The target was a bacterial mRNA interferase: MVSKEIRQNEIWLVNYEPSRKGELGKTARPSIVVQNNEGCVLLDTITVIPTSTKIEQYDEIYIYLKPTKQNGLNKPSAAICSHLYTISKNNFIKKIGTLNQQEIETITRAITLHLDIDV

The starting minibinder was: SLEELIDEAEEVVRFARIALNQPEDSIFRQAYLKNAREVLQDSYRDMKEYRRKGYSSPELEELIAQAEELLERLQ

Computed backbone of the complex, before any changes:
Amino acid sequence: MVSKEIRQNEIWLVNYEPSRKGELGKTARPSIVVQNNEGCVLLDTITVIPTSTKIEQYDEIYIYLKPTKQNGLNKPSAAICSHLYTISKNNFIKKIGTLNQQEIETITRAITLHLDIDV
Amino acid sequence: SLEELIDEAEEVVRFARIALNQPEDSIFRQAYLKNAREVLQDSYRDMKEYRRKGYSSPELEELIAQAEELLERLQ
Repeated sequence: MVSKEIRQNEIWLVNYEPSRKGELGKTARPSIVVQNNEGCVLLDTITVIPTSTKIEQYDEIYIYLKPTKQNGLNKPSAAICSHLYTISKNNFIKKIGTLNQQEIETITRAITLHLDIDV
Repeated sequence: SLEELIDEAEEVVRFARIALNQPEDSIFRQAYLKNAREVLQDSYRDMKEYRRKGYSSPELEELIAQAEELLERLQ
């Protein structure tokens, strides 16, 4: 098998509840890798935040993302910074794109605030 | 297209109003305001470019005006 190289700040299509290898279910979503690169290499799992096209959700902390060629999103999306998931590398289907520097800074700040990390 | 630009701008304007309505004591307020300012600036630039190229409509002019007002409030 060719191993996938998953890295911080990439956007991947991720299958959250896979029933079979390679199948896309209703839980497959564009998701942002928020794990540092050393962890991405060492561990069998990757921590991500999902995206959603439902922008007007007040019960979540999110960052509005415009679709760009670089980030590979097809529609305006919310990066849901309050919802972190640790997912097996085997459930990462394909790379969609990468965040630009401004997106990285804004999302990182929202996650830091959400988790109450003193940095 | 102009229609796609207008649809995007309407959503971005709505998001900017959501950001401005965040409670004053919310620890997330500044993150929402910064995000809104950046995406609204992008939409505003695109709308002005379309107008410069000769595209015009009452909807586009209204959105440009709203973007200008909201960007002043987001500074």

All structures here were modeled rather than measured, so every effect on binding is a prediction.

The first variant made the change E38R in the binder's second helix, where E38 had rested against the target's Q102 and hydrogen-bonded to it. The prediction flagged a large loss of affinity. The variant could not be placed reliably on the target, perhaps because a long, positive arginine could not reproduce the glutamate's hydrogen bond. The starting design remained the template, the best design so far and the base for the next change.

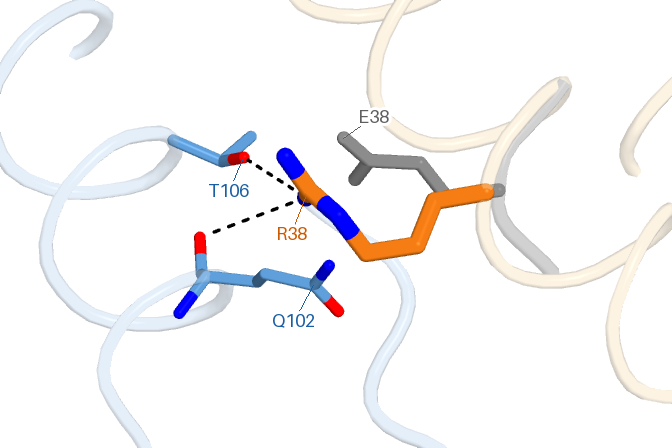
E38R near target Q102 and T106, with the old side chain in gray, the new one in orange and target residues in blue. Each close-up shows one of several predicted models, with close polar atoms joined by dashes; the discussion ignores those that don't recur across predictions.

E11N/F28E changed both interface helices. E11, in the first, had touched the target's Y64, while F28, in the second, had lain against its I61, L113 and H114. With these changes, engagement was expected to be badly impaired. No dependable complex emerged. A charge on a largely hydrophobic patch was a plausible cause, though the changes were not separated.

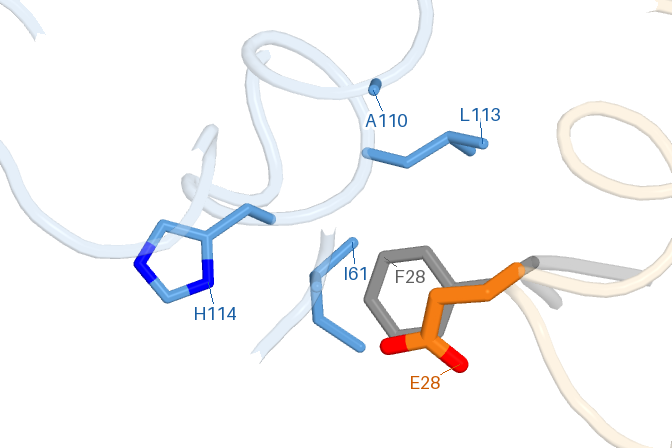
F28E, overlaid on the template's pose, with target I61, A110, L113 and H114.

E11Q swapped the glutamate beside target Y64 for its neutral amide. Judged against the template, this variant's predicted hold was firmer, and it became the new template. Q11 now met the target's P76, and binder I18 gained a contact with target E56. An uncharged side chain may have been easier to accommodate beside the tyrosine and proline rings.

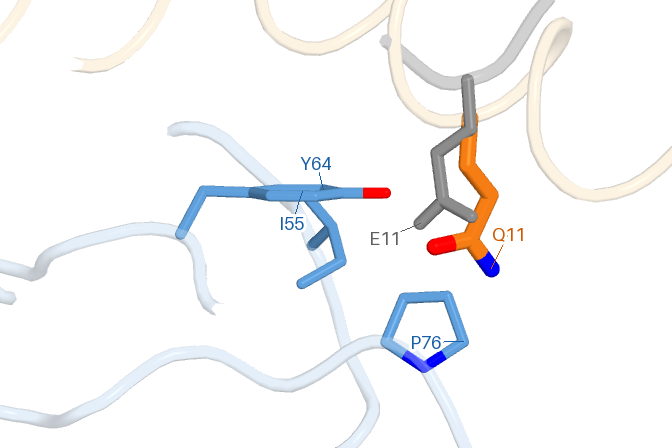
E11Q with target I55, Y64 and P76.

E8R reversed a charge in the first helix, where E8 had only grazed the target's Y64, K66 and P67. It was flagged for a possible steep drop in affinity. The modeling found no convincing arrangement, conceivably because arginine and the target's positive K66 repelled each other.

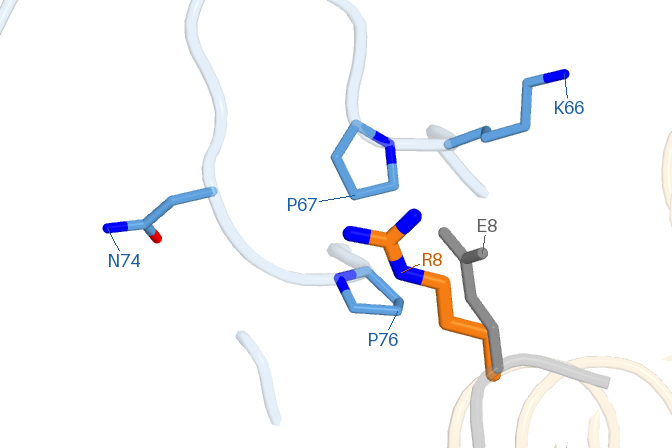
E8R with target K66, P67, N74 and P76.

V12N put an amide in place of a first-helix valine that had leaned on target Y64. With asparagine there, the binder was predicted to engage far more weakly. Its position became uncertain, which suggested that the tyrosine ring needed a nonpolar neighbor at this spot.

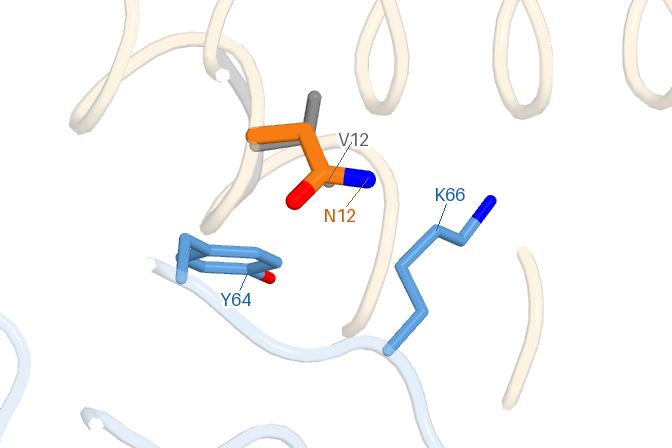
V12N, overlaid on the template's pose, with target Y64 and K66.

E8M/R14K replaced both the glutamate near target K66 and a first-helix arginine that had hydrogen-bonded to the backbone of target I55. Next to the template's, its computed grip was much looser. There was no trustworthy pose to inspect. Methionine lacks the charge to attract K66 and lysine has less reach than arginine, so either could have contributed.

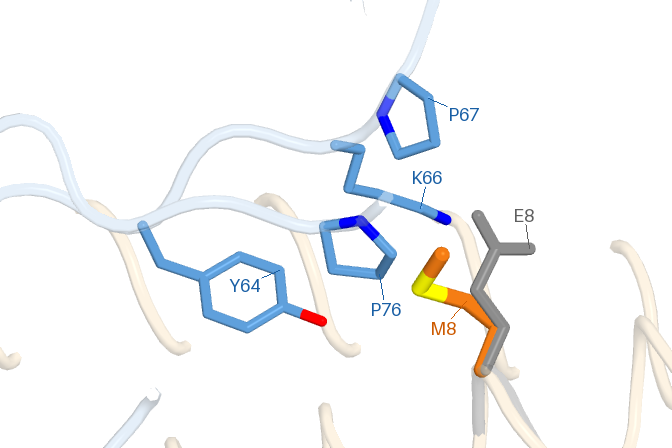
E8M, overlaid on the template's pose, with target Y64, K66, P67 and P76.

F28M/Y32F altered neighboring aromatics in the second helix. F28 had covered the target's I61, L113 and H114, and Y32 had touched target Y62 and hydrogen-bonded to its backbone. The forecast was a large affinity loss. No clear binding mode remained, and the missing ring at 28, the missing hydroxyl at 32 or both might have been responsible.

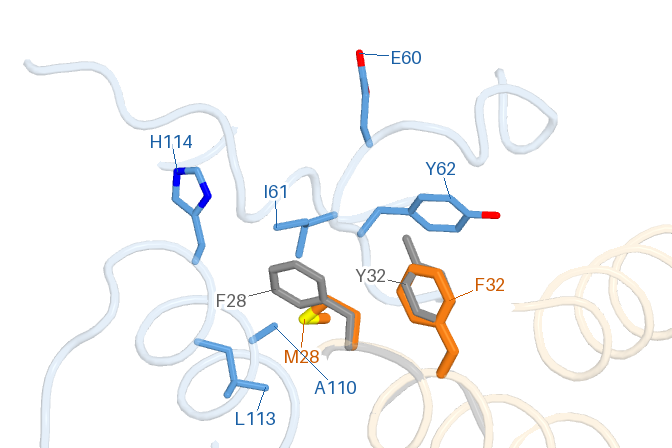
F28M/Y32F with target I61, Y62, L113 and H114.

E38R was then tried on the template carrying Q11, where E38 still hydrogen-bonded to target Q102. Engagement was again expected to suffer severely. The binder found no settled position, consistent with this site preferring a hydrogen-bond acceptor to a bulky cation.

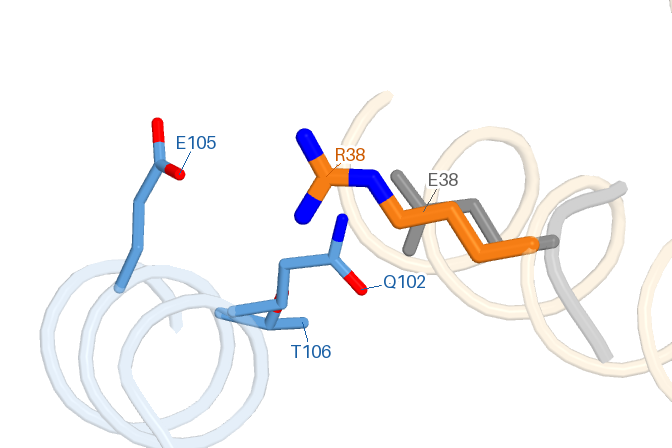
E38R with target Q102, E105 and T106.

Q11N/K34E shortened the amide against target P76 and reversed the charge of a second-helix lysine that had brushed target T106. Compared with the template, the modeled hold was firmer, and both changes were carried forward. N11 kept its P76 contact, while E34 formed a salt bridge with target R109. The target's K66 gained a contact with binder E8 and a salt bridge with binder D42, and binder I27 reached target L113, although binder I18 left target E56. The new charge pair at 34 offered a likely explanation, but neither change was tested alone.

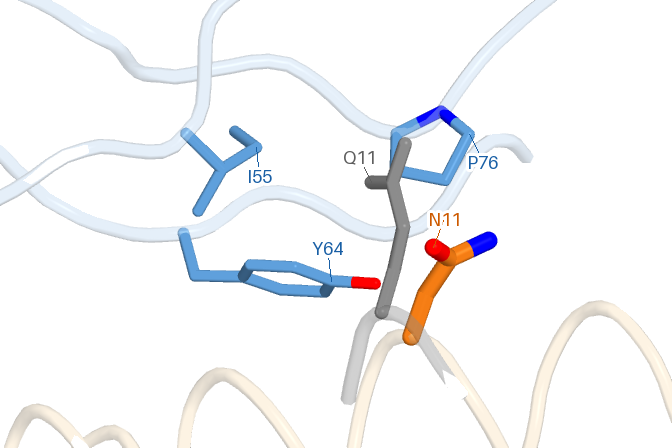
Q11N with target I55, Y64 and P76.

Y32F, now by itself, removed the hydroxyl from a tyrosine that had lain against target Y62 and hydrogen-bonded to the target's Q57 and the backbone of its E60 and Y62. It was flagged as a possible affinity gain and joined the template. F32 nestled against target I61 and Y62, binder I18 picked up target I55, and binder F28 lost target H114. Those hydrogen bonds may not have repaid the cost of taking a hydroxyl out of water. In hindsight, F28M looked the likelier problem in F28M/Y32F, though the template had changed since.

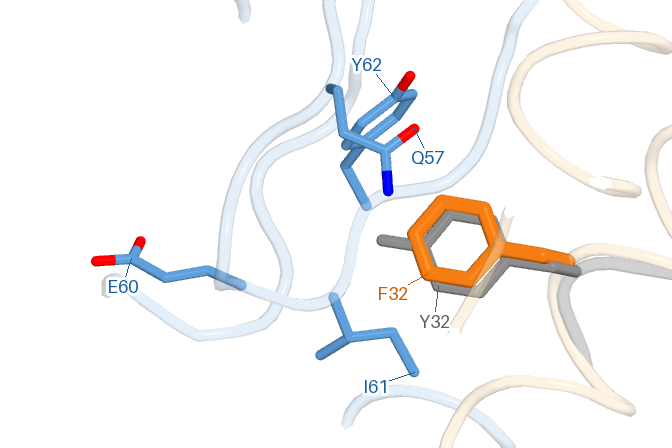
Y32F with target Q57, E60, I61 and Y62.

F15L took away a first-helix ring that had spanned the target's I55, Y62 and Y64. With leucine in its place, engagement was predicted to be greatly impaired. The complex could not be modeled with confidence. Hydrophobicity alone was apparently not enough, and the target's tyrosines probably needed a broad aromatic partner.

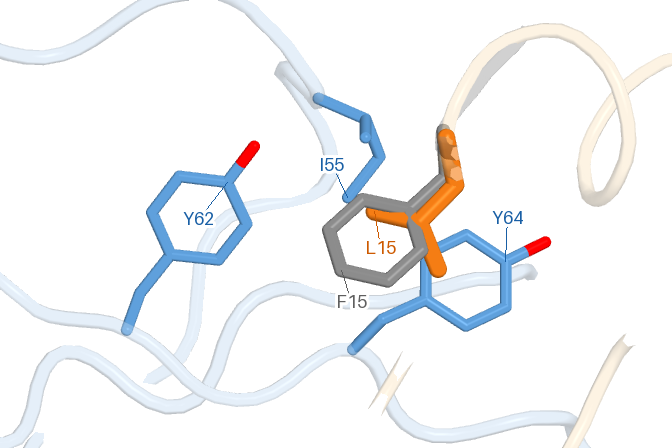
F15L, overlaid on the template's pose, with target I55, Y62 and Y64.

I18H changed the first-helix isoleucine lying along the target loop at I55, E56 and Q57. Relative to the template, the predicted hold was looser. H18 kept only Q57, and new contacts from binder N35 and E38 to target T106 did not compensate. The more polar histidine seemed to fit the loop less well.

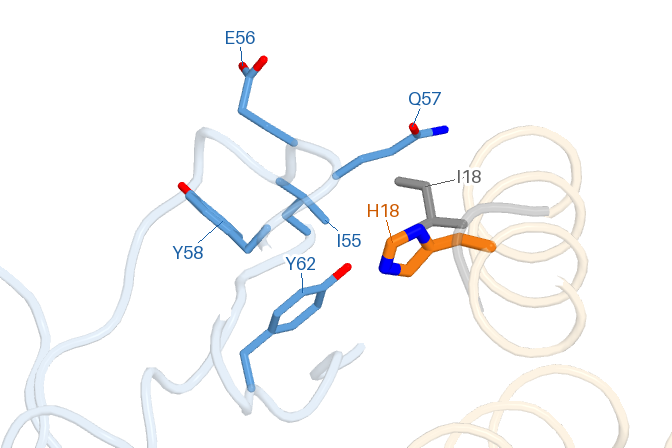
I18H with target I55, E56 and Q57.

A31T enlarged a second-helix alanine that had scarcely reached target I61. The prediction signaled little or no effect on affinity, so the template kept A31. T31 made fuller contact with I61, suggesting there was room for a larger residue but little to gain from this one.

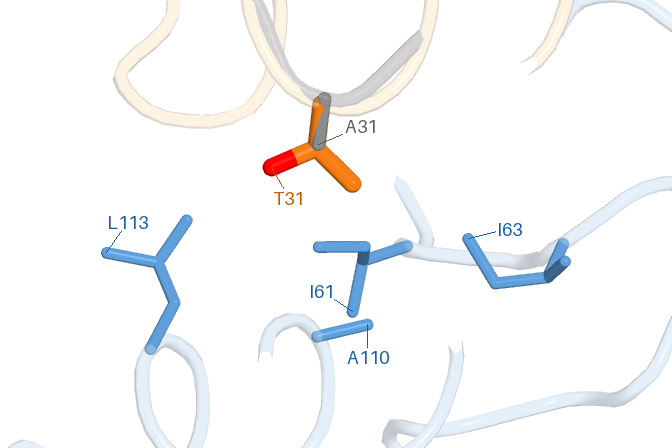
A31T with target I61, I63, A110 and L113.

N11I made the binder's contact with target P76 hydrophobic. With this change, engagement was expected to weaken. I11 touched both I55 and P76 on the target, but the contacts around target K66 shifted: it gained a salt bridge to binder D46 while losing its salt bridge to binder E8, its contact with V39 and its hydrogen bond to S43. Extra local packing may have come at the expense of that network.

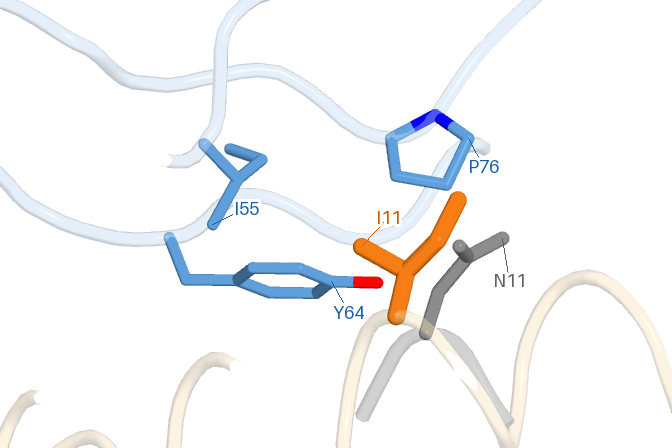
N11I with target I55, Y64 and P76.

N21T/N35L replaced an asparagine in each interface helix. N21 had only skimmed target Q57, whereas N35 had sat against target I63 and Y64 and hydrogen-bonded to the Y64 backbone. Set against the template, the computed hold was far looser. No reliable placement was found. Leucine's side chain cannot make that hydrogen bond, so N35L was the stronger suspect, although it was not isolated.

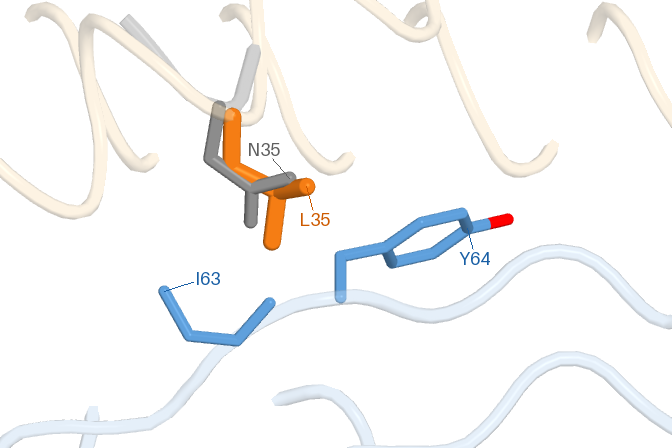
N35L, overlaid on the template's pose, with target I63 and Y64.

I27V trimmed a binder loop residue in marginal contact with target L113. It registered as probably neutral for affinity and was not kept. V27 remained just as peripheral, which may explain the tolerance, and a new hydrogen bond from binder Q22 to target Q57 brought no evident benefit.

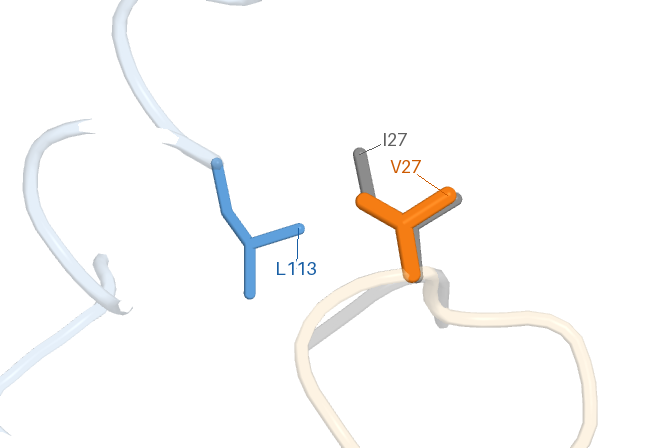
I27V with target L113.

I18K placed a positive charge where isoleucine had lined the target's I55, E56 and Q57. A binder with this change was predicted to engage much less well. K18 hydrogen-bonded to target Y62 and the backbone of target Y58, and binder R14 formed a salt bridge with target E56. As with histidine, new polar contacts seemed a poor trade for nonpolar packing along the loop.

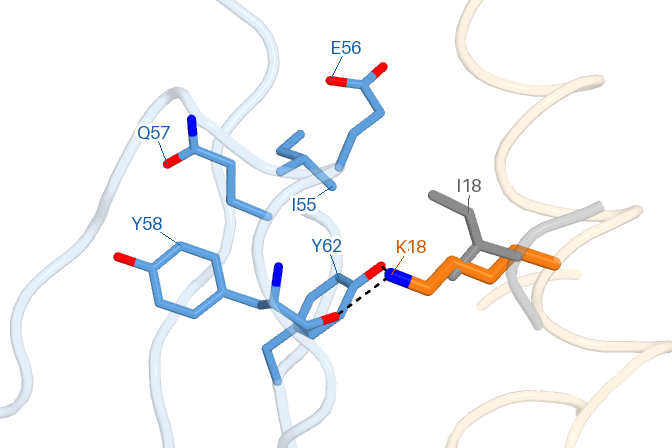
I18K with target I55, E56, Q57, Y58 and Y62.

F28E/F32Y made both second-helix phenylalanines more polar. F28 had rested on target I61 and L113, and F32 on target I61 and Y62. Judged against the template, the modeled hold was much looser. E28 turned to target H114 and hydrogen-bonded to it, while Y32 kept the ring's contacts and bonded to the I61 backbone. Elsewhere, binder N11 moved from target P76 to Y64, binder Q30 and A31 reached target R109 and A110, and binder I18 and S43 lost target I55 and K66. Both variants containing F28E fared badly, which hinted at lost hydrophobic cover, but this one also undid the favorable Y32F.

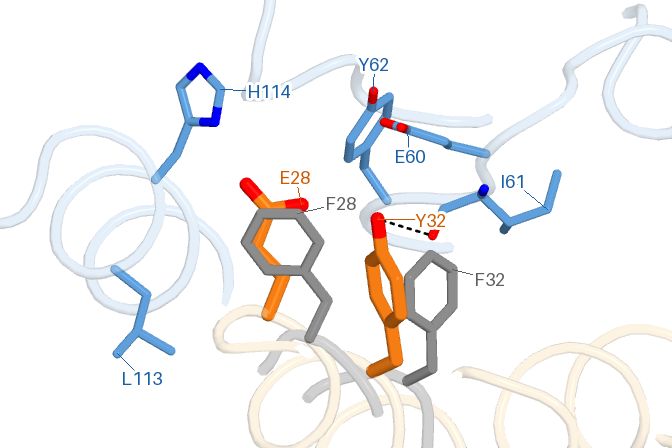
F28E/F32Y with target E60, I61, Y62, L113 and H114.

The best design overall carried E11N/Y32F/K34E and was predicted to bind far better than the start: SLEELIDEAENVVRFARIALNQPEDSIFRQAFLENAREVLQDSYRDMKEYRRKGYSSPELEELIAQAEELLERLQ

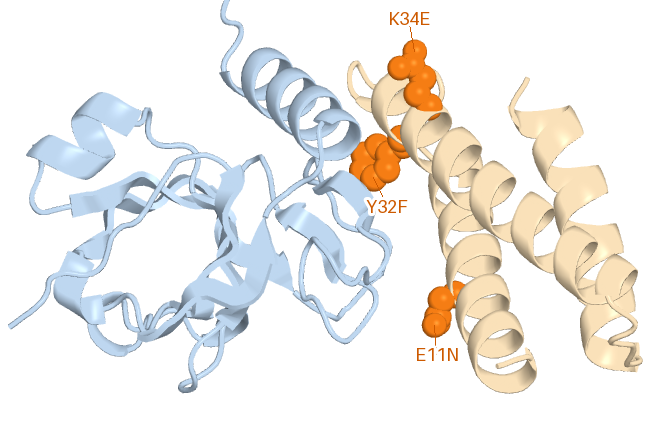
The final complex, with the target in pale blue, the binder in pale orange and the side chains of E11N/Y32F/K34E as orange spheres.

On this target, the predictions favored a hydrophobic center laid over the strand from Y62 to Y64 and its surroundings. On the binder, that meant a nonpolar V12 against target Y64, an aromatic F15 across the tyrosines, phenylalanines at 28 and 32 around target I61, and isoleucine at 18 along the target's I55 to Q57 loop. Around that center they favored matched polar groups: a neutral amide at binder position 11, N35 bonded to the target backbone, E38 facing target Q102, and E8, D42 and S43 surrounding target K66. Binder E34 opposite target R109 also fit this picture, though its evidence, like that for F28 and N35, came from paired changes.

The modest changes at binder positions 27 and 31 made little predicted difference. The things to avoid were arginine at 8 or 38, isoleucine at 11, leucine at 15, and polar or charged residues in the hydrophobic center, even when they added hydrogen bonds.